# A minibinder against an Akkermansia tetratricopeptide repeat protein

The target was a tetratricopeptide repeat protein from Akkermansia, or possibly one domain of it.

Target sequence: MEQDMERAMKWYEQAASAGDARAQYIVGLAYLEGSGVLVDEGKAFNWLRLAAGQDHVNAMLMLSVCYSTGKGTPQDADMAEVWKKKALQLNAEREGSRVPQTEER

Starting binder sequence: QTIEEMFDEADEIAEKAEEKGKANPPLSELYDVIKELYKEALENEEDEEDEEDTYLTFRAAYRILKEIYEKANQ

Predicted complex (target, then binder):
């Protein structure tokens, strides 16, 4: 049972290293909360940053939380606002545009 | 603890932090955004993966907000 949880985290970390944005987000959250790993806010920030850089909306929101609170990075209200705005803009594009011009890129 | 109780508790915690001069307006506004997105996901139950991910984000933000308020209260 515990070995299955450890194998799942190893799989997620492999997928995250391979560039899977949702896996990067999941691993980032795991390091923030200590879910199956010891809390490591620096690793959490780095994984969330990579996922956010790939337009993962929830990762952008969590990156903004990290900047707002100084978790894994020096507190920076300007960067928190930047990522909050990016998340809101992308979410609005999803809700307001059902036929995106560049969705297939 | 119900999700609605978490919403209410987070609002109260943010208000108390403001009253103590420990407010973090970017965090408070951000939490409101996260809460709103999760509420939208709950209403649109057809997208289970978005609902799950938005819940995870809300839960993480809620826990962080609560931790910061408790520390500020010490």
């Amino acid at each position: 049972m515990e070995q299955d949880m450890e194998r799942a985290m190893k799989w997620y970390e492999q997928a995250a290293s391979a560039g899977d944005a949702r896996a990067q987000y999941i691993v980032g959250l795991a390091y923030l909360e200590g879910s199956g790993v010891l809390v490591d806010e620096g690793k959490a920030f780095n994984w969330l940053r990579l996922a956010a850089g790939q337009d993962h909306v929830n990762a952008m929101l969590m990156l903004s939380v990290c900047y707002s609170t100084g978790k894994g990075t020096p507190q920076d209200a300007d960067m928190a606002e930047v990522w909050k705005k990016k998340a809101l803009q992308l979410n609005a594009e999803r809700e307001g545009s059902r036929v995106p011009q560049t969705e297939e890129r | 603890q119900t999700i609605e109780e978490m919403f209410d508790e987070a609002d109260e915690i943010a208000e108390k932090a403001e009253e103590k001069g420990k407010a973090n307006p970017p965090l408070s506004e951000l939490y409101d955004v996260i809460k709103e997105l999760y509420k939208e996901a709950l209403e649109n139950e057809e997208d289970e993966e978005d609902e799950e991910d938005t819940y995870l984000t809300f839960r993480a933000a809620y826990r962080i907000l609560k931790e910061i308020y408790e520390k500020a209260n010490q």

Every structure and binding outcome described here was computed, not measured.

## The interface along the binder's second and third helices

Round 1 made the binder substitutions L37P and E67P, and the model predicted far worse binding than for the starting design. L37, in helix 2, had packed against target L61, whereas the proline only grazed target N91. E67, in helix 3, had formed a salt bridge with target K71, and its replacement found no lasting partner. Proline lacks the backbone NH that a helix needs, so both helices may also have been strained. The pair was discarded.

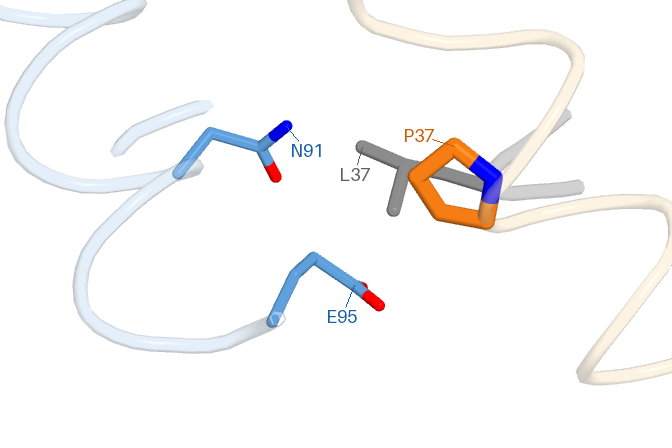
L37P near target N91 and E95, with the old binder laid onto the new pose, the old side chain in gray, the new one in orange and target residues in blue. Only one of the repeated predictions is pictured each time, with dashes for its possible hydrogen bonds; some don't hold up in repeat predictions, and the text doesn't count them.

In round 2, N24H and E67W, placed in the best design so far, shifted predicted binding sharply for the worse. In the binder's loop, H24 kept the hydrogen bond that N24 had made to the backbone of target S68. W67 gave up the salt bridge to target K71 and gained nothing stable. That lost charge pair was the likelier cause, although neither substitution was tested alone.

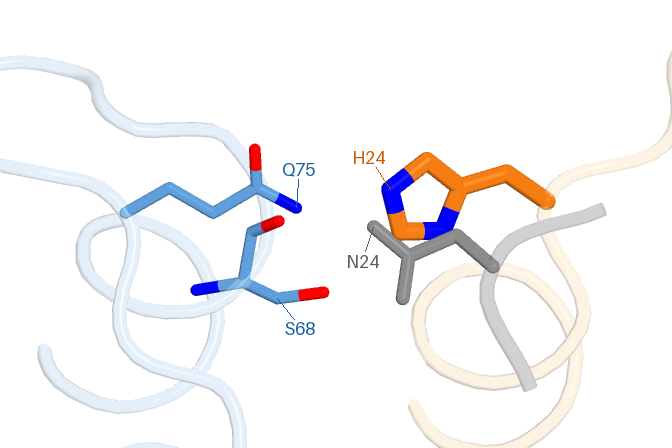
N24H beside target S68 and Q75.

Round 3 introduced E49W and E52V in helix 3, and the affinity prediction was a steep decline. Binder E49 had both packed against target R22 and formed a salt bridge with it. Tryptophan preserved only the packing, while V52 lost the faint contact E52 had with the same arginine. Removing two carboxylates beside a positive charge plausibly cost more than an aromatic ring could repay.

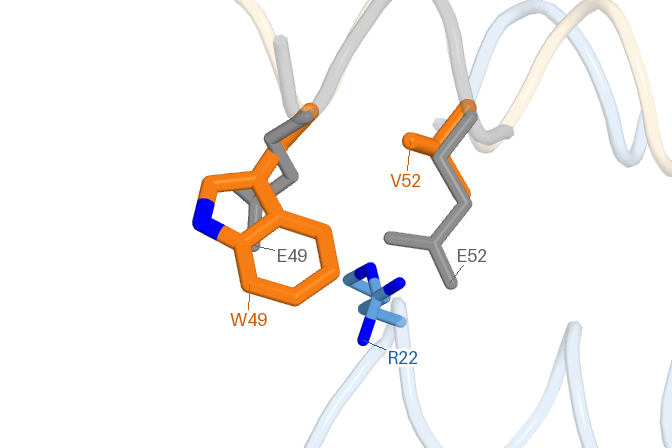
E49W and E52V beside target R22.

With L27V and L30I in place in round 4, predicted binding was weaker than for the best design so far. Binder position 27 moved its packing from target T69 to S68, and I30 touched the same target residues as L30 had: S64, V65 and K84. These contacts did not clearly explain the loss. Both new residues branch at the beta carbon, which may have suited helix 2 less well than leucine.

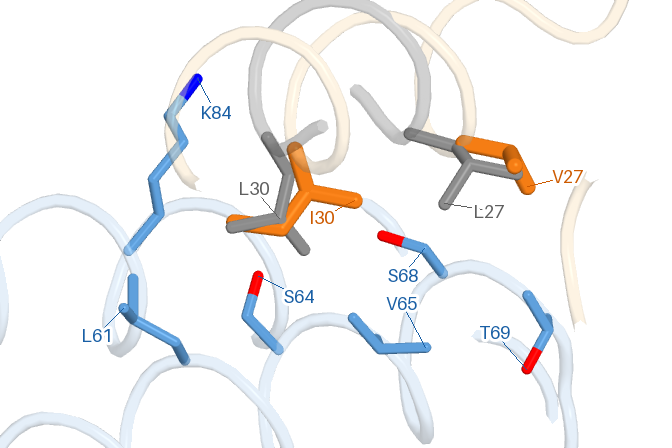
L30I and L27V among target L61, S64, V65, S68, T69 and K84.

In round 5, computed affinity decreased following D53Q and I64V, both in helix 3. Binder D53 had packed against target R22 and Y25, with a salt bridge to the former and a backbone hydrogen bond with the latter. Neutral glutamine still lay against R22 and hydrogen-bonded to target H56, but lost the salt bridge and the hold on Y25. V64 kept the packing of I64 on target V65 and K71 and added T69, so suspicion fell mainly on position 53.

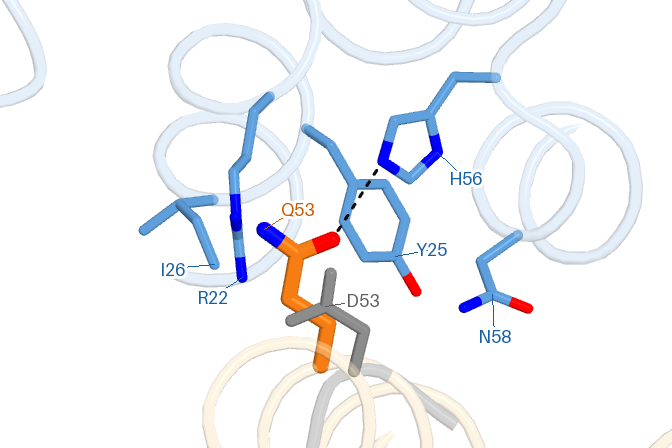
D53Q among target R22, Y25, I26, H56 and N58.

The round 6 mutant, L37P with I68V, was predicted to be strongly affinity-reducing. Binder position 37 again lost its packing on target L61, and the shorter V68 scarcely reached target T69, against which I68 had rested. Both designs containing P37 had fared very poorly, consistent with a need for an intact helix and a nonpolar contact there, though each carried a second substitution.

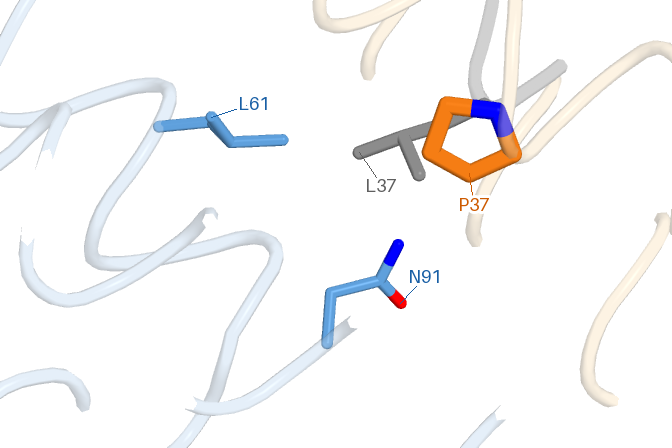
L37P near target L61 and N91.

## Around the target's N58 and the binder's nearby loop

Round 7 made T54V alone, and the binder was expected to bind worse. Threonine and valine are similar in shape, and each only brushed target N58. The neighboring binder residue T57, however, lost its hydrogen bond to N58 and its packing on target L61. Removing the hydroxyl may have unsettled this polar patch indirectly, at least in this version of the binder.

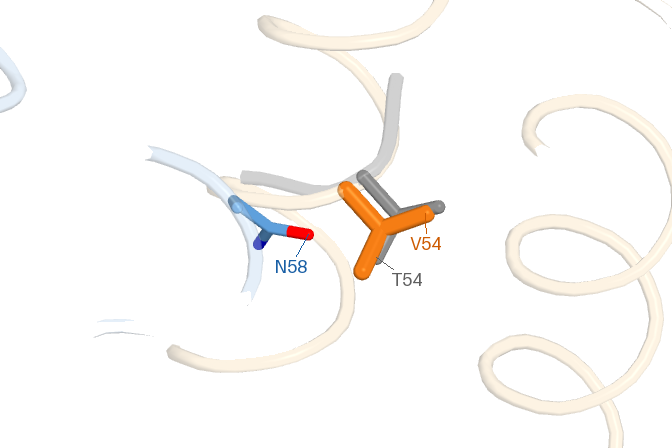
T54V beside target N58.

In round 8, N44Q left predicted binding about where it had been. Neither amide, in the loop between binder helices 2 and 3, held a lasting contact with the target. The modeled pose nevertheless moved: binder N24, L27 and L30 lost contacts, while E29, V33 and E36 gained packing on target S68, V65 and L88, respectively. Helix 2 apparently had more than one comparable way to sit. The starting design remained the best design so far.

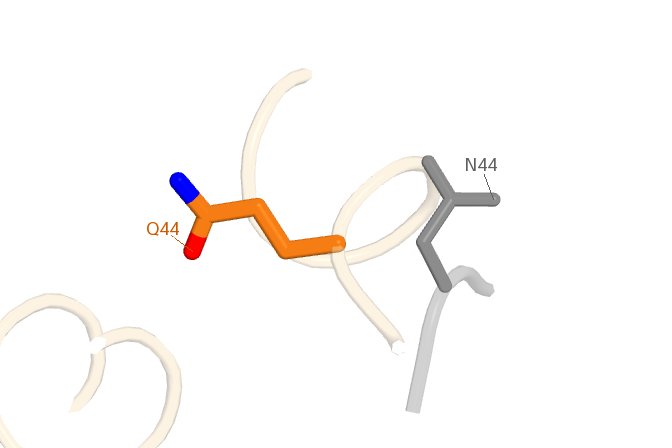
N44Q, with no target residue near enough to draw.

## The target's R22 patch and nonpolar face

Round 9 combined D53I and I64L, and the affinity prediction was a decline. Binder I53 packed against target R22, Y25 and I26, but lacked the aspartate's salt bridge and backbone hydrogen bond. L64 kept target K71 and lost V65, and the pose shifted. Nonpolar contact seemed a poor exchange for the charge pair, although position 64 could have shared the blame.

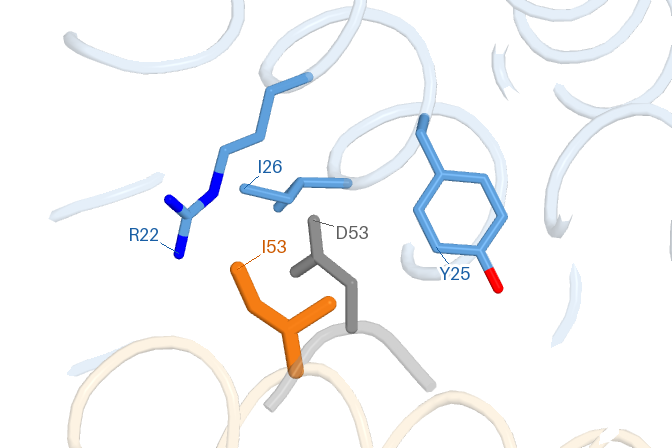
D53I against target R22, Y25 and I26, with the old binder laid onto the new pose.

With V33E and A61Q in place in round 10, predicted binding was far weaker than for the best design so far. Binder V33 had packed against target L88, and binder A61 had lain just within reach of target V65. The mutant could not be placed on the target with confidence, so its contacts could not be read. A charge and a larger polar side chain were probably poor matches for these nonpolar partners.

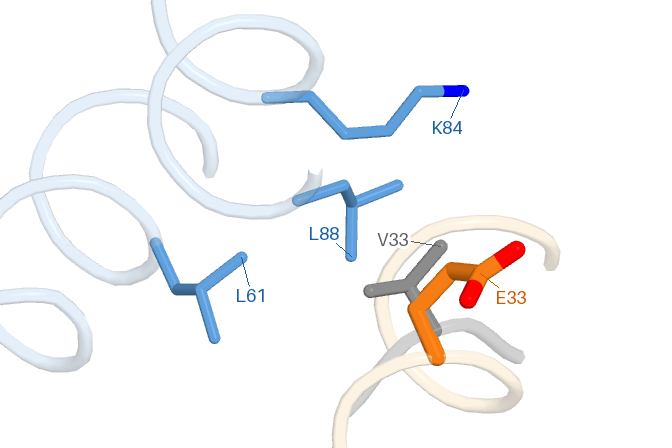
V33E near target L61, K84 and L88.

In round 11, computed affinity decreased following D53Y alone. The tyrosine packed against target R22 and I26, but the salt bridge and the contacts with target Y25 disappeared, and the pose moved. This isolated the position implicated in rounds 5 and 9. Polar, aliphatic and aromatic replacements had all lost the same salt bridge and backbone hydrogen bond, suggesting that the site preferred a compact acid.

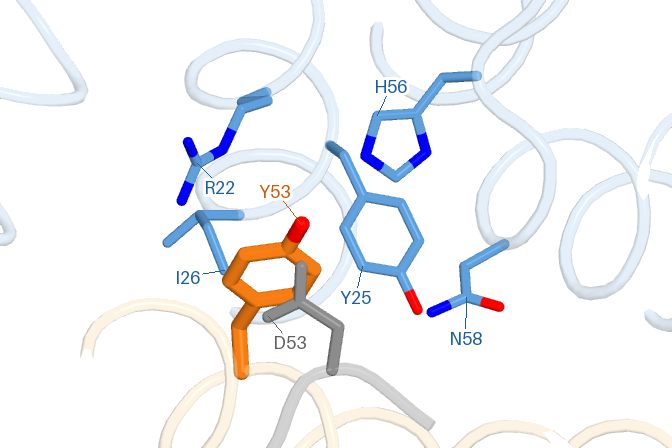
D53Y among target R22, Y25, I26, H56 and N58.

## Helix 2 near the target's E81 and K84

The round 12 mutant, E29F with R59Q, was predicted to be strongly affinity-reducing. Binder E29 had formed a salt bridge with target K84 while lying close to the like charge of target E81. Phenylalanine simply packed on K84. In helix 3, R59Q removed a salt bridge to target E33 and left no lasting contact. Either the bulky ring or the lost charge pairing could have been responsible.

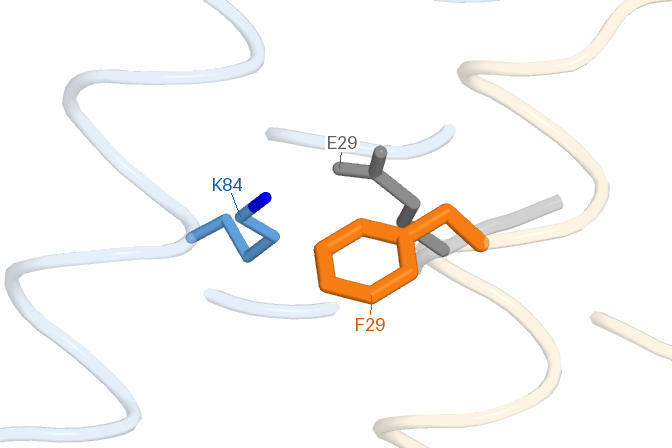
E29F beside target K84.

Round 13 made E29H alone, and the binder was expected to bind better. The histidine held no stable target contact in this model, so both the salt bridge to target K84 and the proximity of like charges at target E81 were gone. Relief of that repulsion may have outweighed the lost attraction. F29 had also removed the charge, which suggested that its ring or the accompanying R59Q had masked any benefit. The E29H variant became the best design so far.

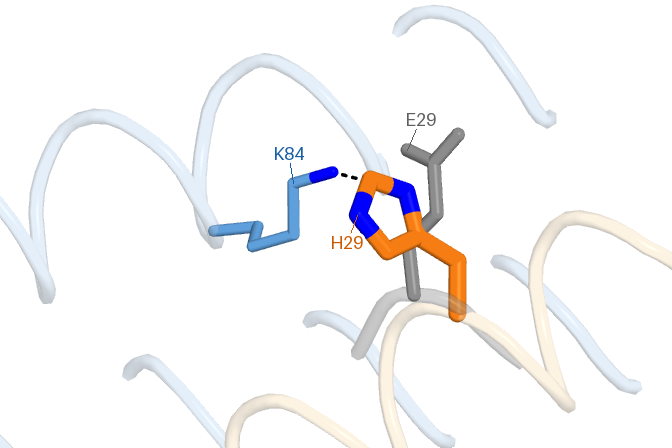
E29H near target K84.

## The target's C-terminal end and the binder's periphery

In round 14, E40M and D50E, placed in the best design so far, shifted predicted binding favorably. Binder E40, in helix 2, had only grazed target N91, whereas the flexible, nonpolar methionine packed against both N91 and L61. In helix 3, E50 stayed near the like charge of target E95, as D50 had, but the longer side chain formed a salt bridge with target R98.

Binder H29 also gained a hydrogen bond to target S64 and packing on S68 and A80, while N24, L27 and L30 lost contacts nearby. The gain could not be assigned to either substitution separately, and both were carried forward alongside E29H.

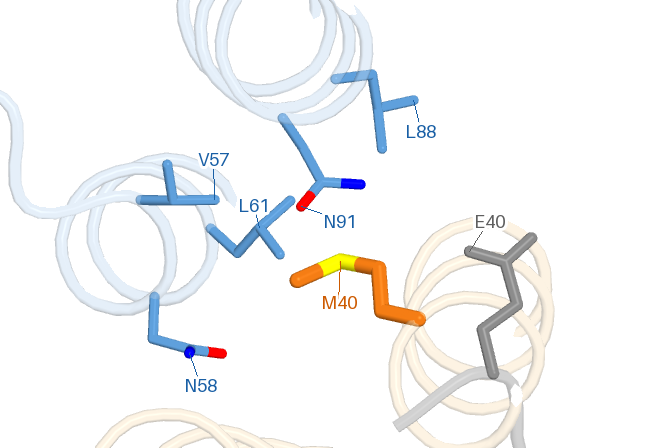
E40M among target V57, N58, L61, L88 and N91.

Round 15 brought N44Q and T54V together, and the affinity prediction showed no real departure from the best design so far. Binder position 44 skimmed target E95 with either amide. T54 by then hydrogen-bonded to target N58, and valine lost that bond, while binder D53 lost its packing on target H56. The contacts did not explain why T54V was tolerated here but not in round 7. Neither substitution was kept.

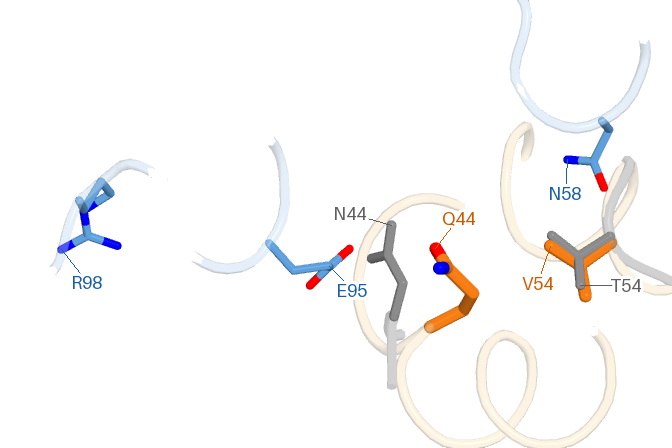
N44Q and T54V near target N58, E95 and R98.

With I3L in place in round 16, predicted binding was about the same as for the best design so far. Neither side chain, in binder helix 1, made lasting contact with the target. Binder E43 gained packing on target E95, to no evident effect, and the substitution was not kept.

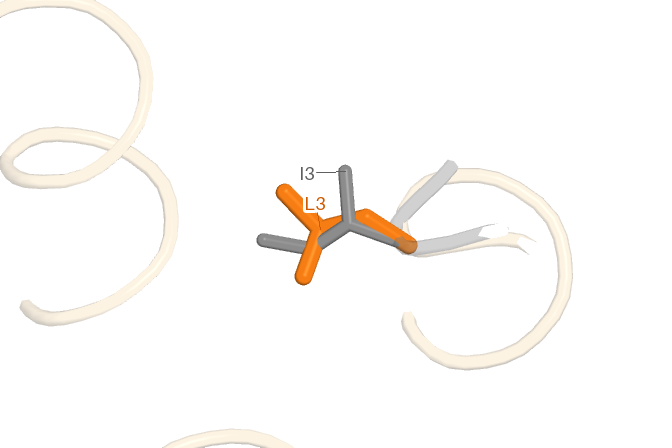
I3L, with no target residue near enough to draw.

## The complex as a whole

The best design overall came from round 14 and carried E29H, E40M and D50E. It was predicted to bind far better than the starting design, with a confidently modeled interface.

Final binder sequence: QTIEEMFDEADEIAEKAEEKGKANPPLSHLYDVIKELYKMALENEEDEEEEEDTYLTFRAAYRILKEIYEKANQ

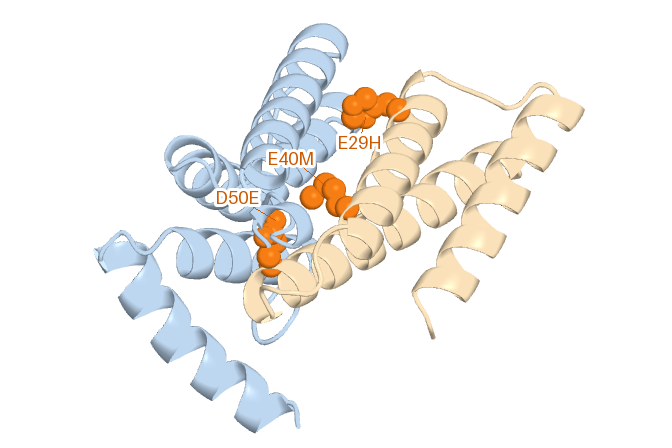
The final complex, with the target in pale blue, the binder in pale orange and the side chains that differ from the start as orange spheres.

The predictions favored a nonpolar center bordered by matched charges. Binder L30, V33, L37, M40, A60 and I64 covered target L61, M62, V65 and the side chain of K84. At the edges, they favored acids facing target R22, most clearly binder D53, supported by E49 and E52. The best model also paired binder E67, D32 and E50 with target K71, K84 and R98, respectively, and binder R63 with target E33.

Uncharged polar residues completed the modeled fit, with binder T57 hydrogen-bonding to target Y25 and N58, and histidine preferred to glutamate at position 29, beside target S64 and S68. The predictions argued against trading D53 for a neutral residue and, less directly because the substitutions came in pairs, against helical prolines, charged or bulky polar groups at binder positions 33 and 61, and removal of the salt bridges made by binder E49, R59 and E67.